# Shaping a minibinder against a Lactiplantibacillus maltose acetyltransferase domain

The target is a maltose acetyltransferase domain-containing protein from Lactiplantibacillus sp. 231-9.

Target sequence: MDEHTLDPTEFNKMKNGGWYDVADPEIARVMTQANQLTFKFNYGDQEMDPETVKQRLFGQADESNLVFGPIRMSTGINTFLGEGAMVNYDCDFMDHAKIEIGSRTLIGPRCQLITDYHPLHADSRQLGKMFTKPIKIGADCWRWRNHHGWRHAGKQNYRWCWCGRHPFLR

Starting binder: SEITEEQVLQNAKKIIRHIAGDDAPELIAKFKQAMEDVKEENAGHSQEDLNELKMMAVQDILMAWQDAQ

The two are predicted to dock like this:
């Protein structure tokens, strides 16, 4: 890392993985804005259409990305959707750190992606802090849910990732 | 907060149209039948579980379609 990053903000510490101060005012402001934008996305807004809300909410999203509400997000701006990636309903993106969803990757309904952890055995230097680990899905979506037959090297390379709550498959 | 069967159908239609283009009407018809099959085969499951099974049927239909291309 370049020496010009010797004093990263608490937000950037959280985003890139590691320990961060939970009481930081910038983090609080970002999460408040994300909460307001997710409310608009889930329930509509008189002045802002849903596509504009989506693009302001996510760190990266465009018209190729179908995102079905309701959705919960911690920051929104730390989640990056690749070309054609899709997010199904009732997902919870705890995107304190970066969440990157690969191109043409479909996240199943009711998935919870967790990047934020509280320490079980923190020493006194870690009081008031949380720890983050970024998530990247696209190359390793089997870690979240592996369905026989959806991962293939065929002509149209859509990946389906179902987290935790998948009903059994046929 | 709890999604309805109609919302599942509309979301599935959007996914199918986005991926399958001109072939979407045939696949949507297959999906509508799959929704009924899920309901019949999984009586006793919660509506939440039935909705997830219905959405998984979208995956099966699209993967079969992709394999046939």
């Amino acid at each position: 890392m370049d020496e010009h990053t010797l004093d990263p903000t608490e937000f950037n510490k959280m985003k890139n993985g590691g320990w961060y101060d939970v009481a930081d005012p910038e983090i609080a402001r970002v999460m408040t804005q994300a909460n307001q934008l997710t409310f608009k996305f889930n329930y509509g807004d008189q002045e802002m259409d849903p596509e504009t809300v989506k693009q302001r909410l996510f760190g990266q999203a465009d018209e190729s990305n179908l995102v079905f509400g309701p959705i919960r997000m911690s920051t929104g701006i730390n989640t990056f959707l690749g070309e054609g990636a899709m997010v199904n309903y009732d997902c919870d993106f705890m995107d304190h750190a970066k969440i990157e969803i690969g191109s043409r990757t479909l996240i199943g309904p009711r998935c919870q992606l967790i990047t934020d952890y509280h320490p079980l055995h923190a020493d006194s230097r870690q009081l008031g802090k949380m720890f983050t680990k970024p998530i990247k899905i696209g190359a390793d979506c089997w870690r979240w849910r592996n369905h026989h037959g959806w991962r293939h090297a065929g002509k149209q390379n859509y990946r389906w990732c179902w987290c935790g709550r998948h009903p059994f498959l046929r | 907060s709890e999604i309805t069967e109609e919302q599942v159908l509309q979301n599935a239609k959007k996914i199918i149209r986005h991926i399958a283009g001109d072939d979407a009407p045939e696949l949507i018809a297959k999906f509508k039948q799959a929704m009924e099959d899920v309901k019949e085969e999984n009586a006793g499951h919660s509506q939440e579980d039935l909705n997830e099974l219905k959405m998984m049927a979208v995956q099966d239909i699209l993967m079969a379609w992709q394999d046939a291309q």

All structures and binding outcomes here are computed, and none has been measured.

## Helix 3 and the target's arginines

The mutant carrying p.Glu52Asn on the binder is predicted to bind more weakly than the parent sequence, here the starting design. Glu52 forms salt bridges with the target's Arg110 and Arg165. Asn gives these up for a hydrogen bond to Tyr89, while the binder's Met55 loses touch with target Trp162. The exchange seems a poor one, though charge need not be the cause.

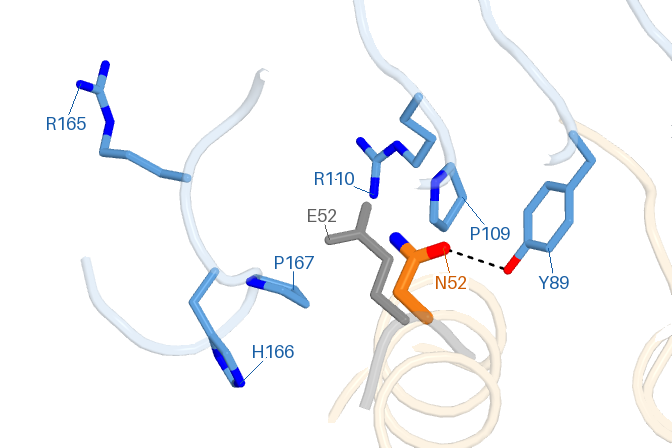
p.Glu52Asn near Tyr89, Arg110 and Arg165, with the old side chain gray, the new one orange and target residues blue. Dashes in these pictures mark polar contacts in a single prediction; the discussion ignores those that don't recur across predictions.

## Helix 1 at Phe68

Carrying p.Asn11Arg, the modelled complex appears far less stable than the parent. The binder's Asn11 rests against the target's Phe68, and with Arg no reliable binding arrangement emerges. A longer side chain may be hard to accommodate here.

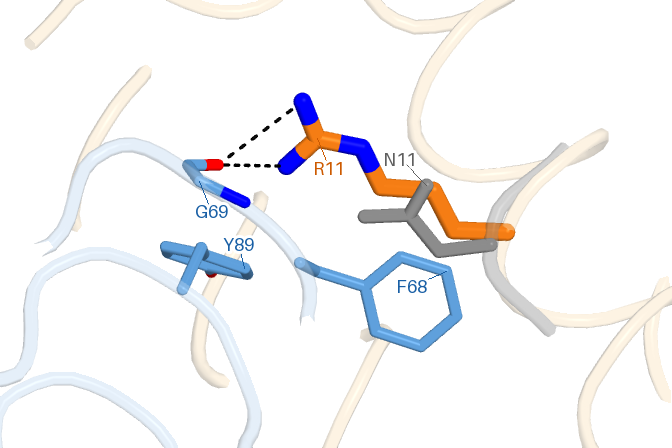
p.Asn11Arg with target Phe68, Gly69 and Tyr89.

## Across helices 3 and 1

According to the prediction, p.Glu52Gln makes the binder worse at holding the target. Gln keeps Glu's length and its contact with target Pro167, but swaps the salt bridges for hydrogen bonds to Arg110 and the backbone of Arg165. In this parent, matching the shape is apparently not enough.

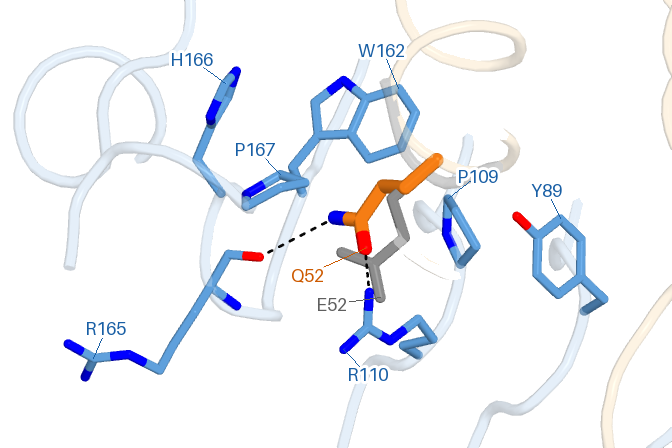
p.Glu52Gln among target Arg110, Arg165 and Pro167.

With p.Ile19Phe, predicted binding falls sharply. Ile19, on the binder's helix 1, nestles against the target's Met86 and Tyr158, whereas the mutant has no dependable placement. Both side chains are hydrophobic, so the ring's size or shape is the likelier problem.

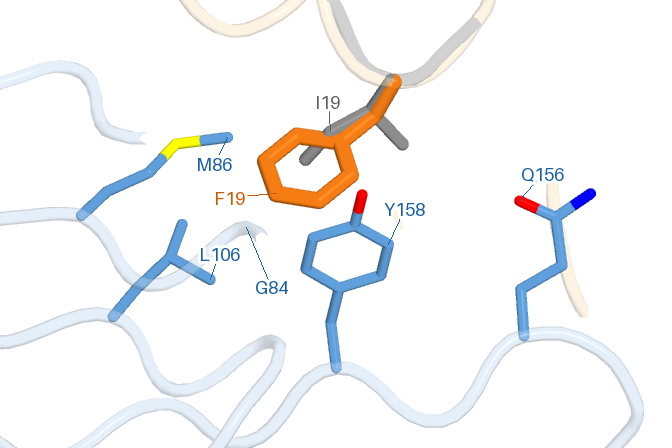
p.Ile19Phe, overlaid on the parent's pose, near target Met86 and Tyr158.

## Helix 3 along Trp162 and Trp160

With p.Met56Glu, the computed complex appears more stable than the parent. The binder's Met56 lies against the target's Trp162 and His166. Glu keeps the tryptophan contact and hydrogen-bonds to His148, while binder Gln66 gains contact with target Asn157. A side chain with a nonpolar stem and a polar tip plausibly suits this mixed surface. This mutant becomes the parent sequence.

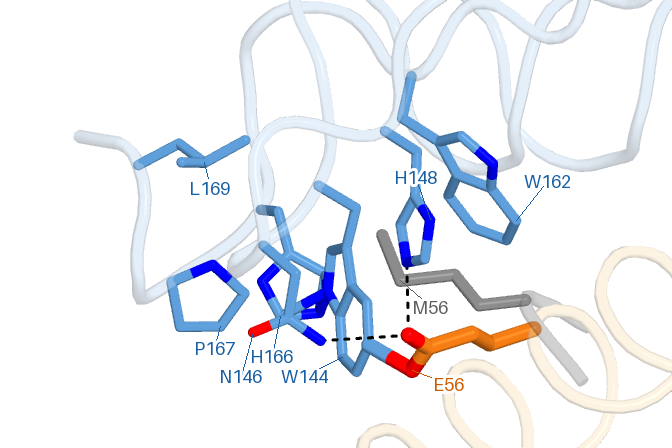
p.Met56Glu beside target His148, Trp162 and His166.

The replacement p.Leu53Ile leaves the binder no better or worse at holding the target in the prediction. Neither Leu in the current parent nor Ile touches the target consistently, which may explain the tolerance. A salt bridge appears between binder Asp49 and target Arg110 without clear benefit, and Leu stays.

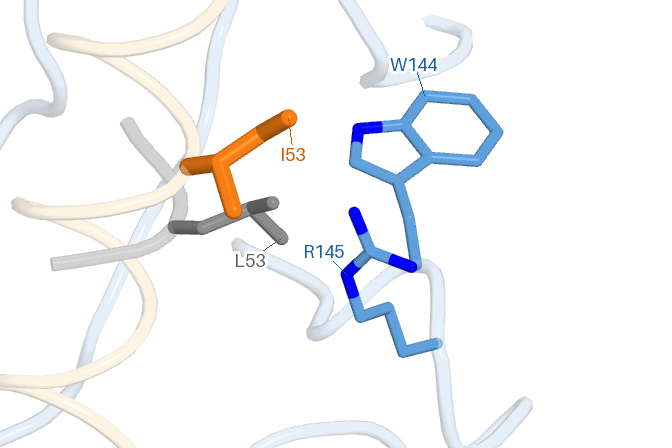
p.Leu53Ile with target Trp144 and Arg145.

Predicted binding drops steeply with p.Leu62Lys. The binder's Leu62 sits against the target's Trp160, and the mutant yields no trustworthy pose. Putting a charge into this hydrophobic contact probably carries a heavy cost in shedding water.

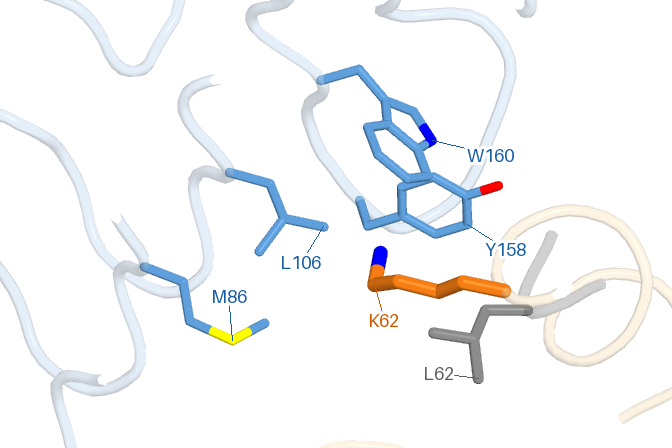
p.Leu62Lys near target Met86, Tyr158 and Trp160.

## Helix 1 over Leu66, Phe68 and Met86

Carrying p.Ile15Phe, the modelled complex looks much less stable than the parent. Like Ile, Phe touches the target's Phe68 and Met86, and it also reaches Leu106. But the binder shifts: its His18 loses Met86, and its Ile19 loses Met86 and Tyr158. The ring seems to win its extra contact by displacing its neighbours.

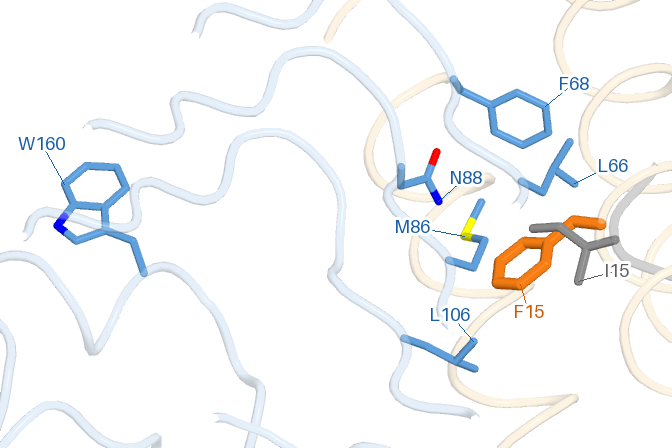
p.Ile15Phe among target Phe68, Met86 and Leu106.

The prediction has p.Lys14Phe making the binder far worse at holding the target. Old and new side chains both lie against the target's Phe68, and binder Glu52 even picks up a salt bridge to Arg165. The contacts do not explain this loss.

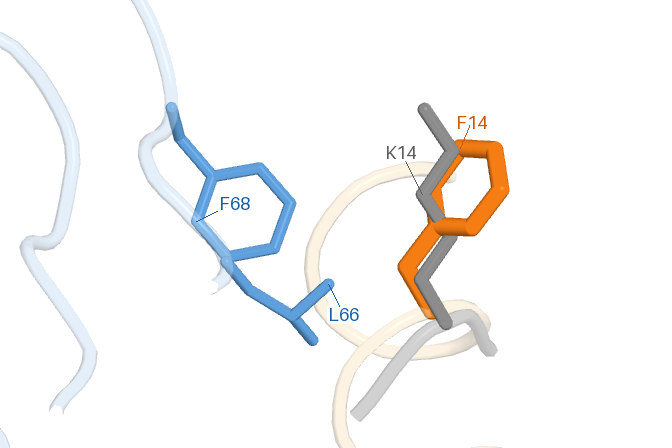
p.Lys14Phe beside target Leu66 and Phe68.

Predicted binding rises with p.His18Arg. The binder's His18 hydrogen-bonds to the backbone of target Ser64 and touches Leu66 and Met86. Arg keeps these interactions and adds a hydrogen bond to the backbone of Glu63, probably because its long stem carries a good donor group to the loop. The pose also shifts, pairing binder Glu56 with target Arg170 and separating binder Gln66 from Asn157. This mutant is the new parent sequence.

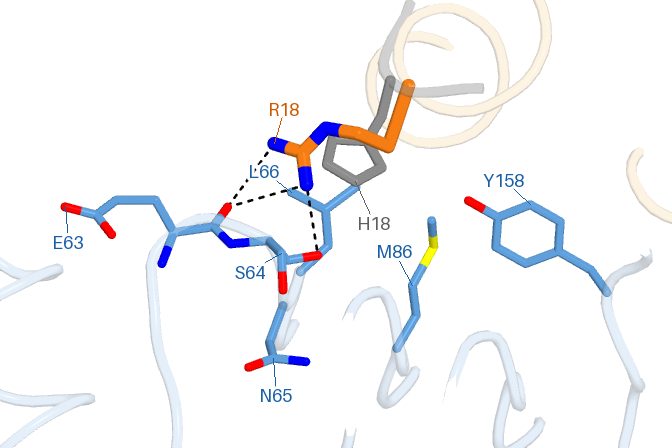
p.His18Arg with target Glu63, Ser64, Leu66 and Met86.

With p.Arg18Met, the computed complex appears less stable than that parent. Met preserves the contacts with target Leu66 and Met86 but cannot donate hydrogen bonds to the backbone. Binder Glu56 also trades Arg170 for a hydrogen bond to Asn146. Together, His, Arg and Met suggest that position 18 benefits from a polar tip that reaches the loop.

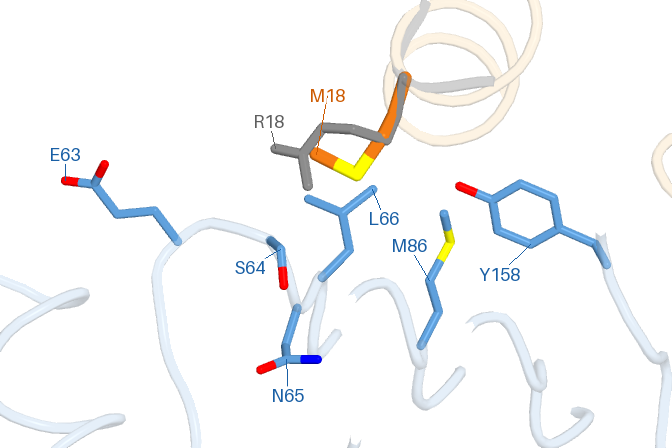
p.Arg18Met with target Glu63, Ser64, Leu66 and Met86.

## Around Tyr89 and the arginines

According to the prediction, p.Glu52Arg leaves the binder holding the target about as well as before. The salt bridges to target Arg110 and Arg165 vanish, and the new Arg lies against Trp162, close to the like-charged Arg165. The pose shifts, and binder Gln66 gains a hydrogen bond to the backbone of target Gln156, which may help compensate. Glu stays, but an acid here is evidently not essential in this parent.

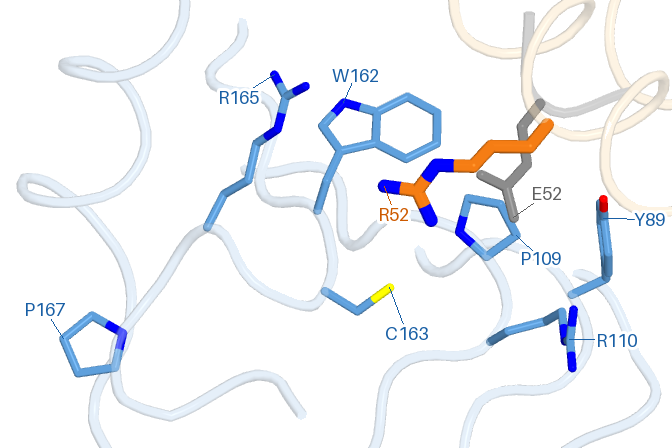
p.Glu52Arg near target Arg110, Trp162 and Arg165.

Predicted binding goes down with p.Asn11Met. Met keeps Asn's contact with target Phe68 and extends to Tyr89, but the binder moves and its Ser1 loses a hydrogen bond to target Asp90. As with Arg at this position, extra length may disturb how helix 1 sits.

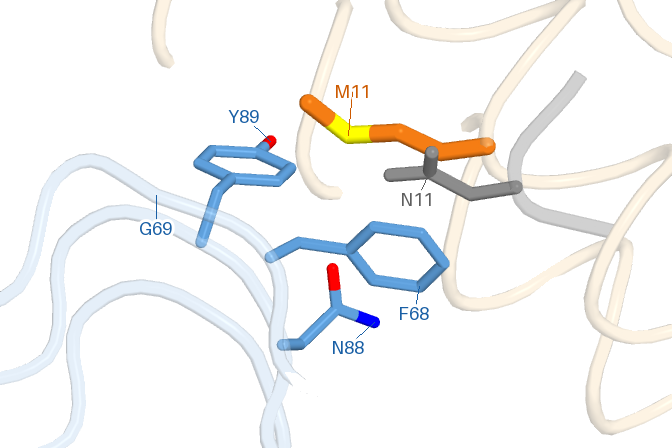
p.Asn11Met beside target Phe68 and Tyr89.

Carrying p.His45Ala, the modelled complex appears as stable as the parent. In this parent, binder loop position 45 has no lasting contact with the target as either His or Ala, so there is probably little to lose. The salt bridge from binder Glu56 to target Arg170 disappears at no evident cost. His is retained.

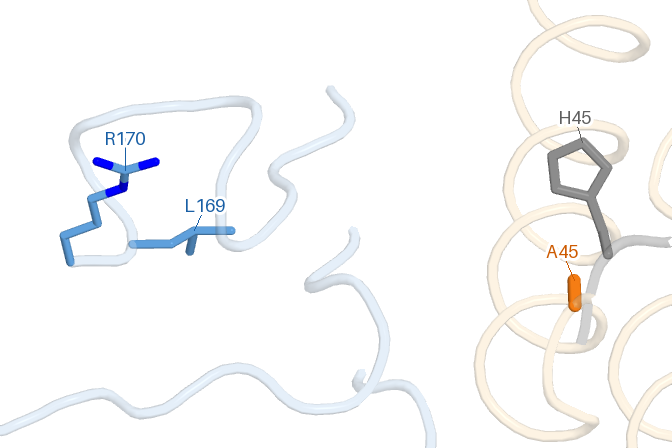
p.His45Ala with target Leu169 and Arg170.

With p.Glu52Asp, the binder is predicted to hold the target neither better nor worse. The shorter acid keeps the salt bridge to target Arg110 but not Arg165, and binder Gln59 gains contact with Trp162. The Arg165 pairing seems dispensable. Glu remains in the parent.

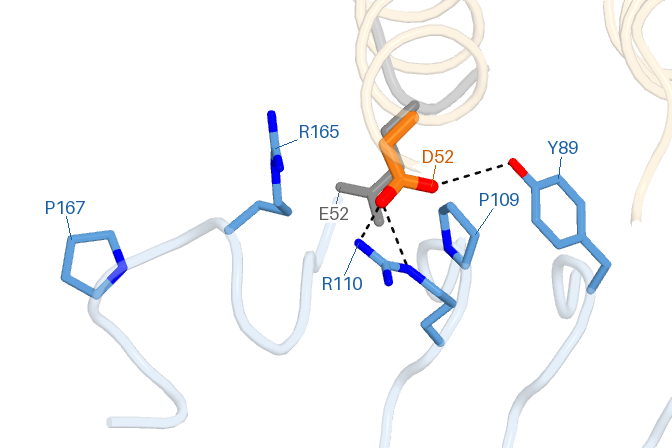
p.Glu52Asp near target Arg110 and Arg165.

## Helix 3 facing Trp160

With p.Val58Phe, predicted binding goes up. The binder's Val58 only grazes the target's Trp160, whereas Phe settles against it, probably filling space that Val leaves open. Elsewhere, binder Gln66 meets target Tyr158 and hydrogen-bonds to its backbone, binder Met55 moves from Asn88 to Tyr89, and binder Glu56 lets go of Arg170. This replacement is kept.

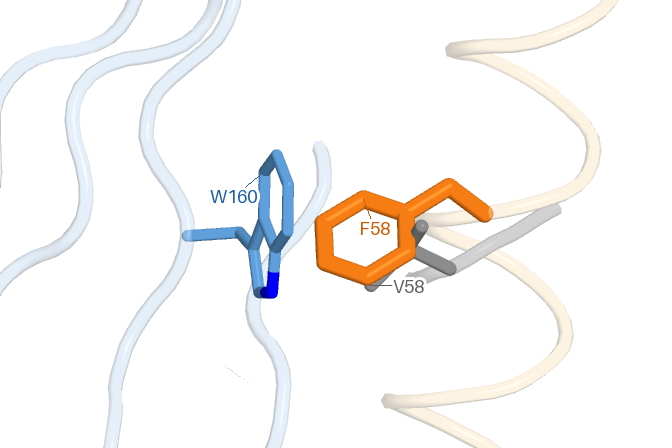
p.Val58Phe with target Trp160.

## What this target wants from a binder

The best design combines p.Met56Glu, p.His18Arg and p.Val58Phe. It is predicted to bind far better than the starting design, with a confidently modelled interface.

Final binder: SEITEEQVLQNAKKIIRRIAGDDAPELIAKFKQAMEDVKEENAGHSQEDLNELKMEAFQDILMAWQDAQ

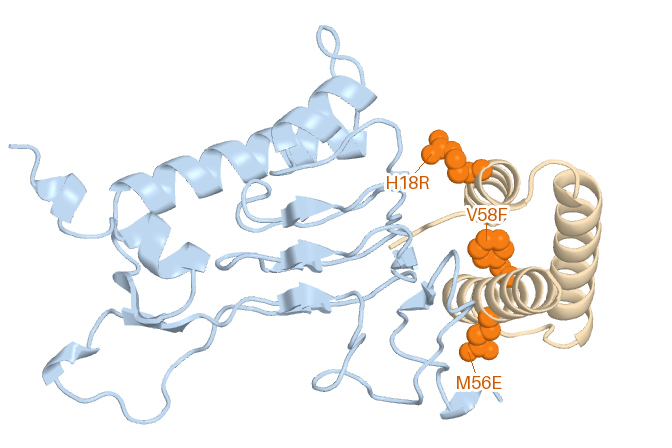
The final complex, with the target pale blue, the binder pale orange and the side chains that differ from the start as orange spheres.

On binder helix 1, the predictions favor compact Ile side chains at 15 and 19, covering the target's Phe68, Met86 and Tyr158. Asn11 and Lys14 are best left against Phe68. Position 18 favors Arg, which lies across Leu66 and Met86 while donating hydrogen bonds to the backbone of Glu63 and Ser64.

On helix 3, they favor hydrophobic cover for the target's Trp160, with Phe at binder position 58 and Leu at 62. Glu is preferred to Met at 56, beside Trp162, although its polar partners vary between models. At 52, Glu or Asp pairs with target Arg110, yet Arg is tolerated too, while Asn and Gln fare worse in the starting design. Positions 45 and 53 accept the replacements tried.

The predictions argue against Phe at binder positions 14, 15 and 19, longer side chains at 11, Met in place of Arg18, and Lys at 62. Added bulk is rewarded where the parent hardly reaches Trp160, and penalized where helix 1 already meets the target.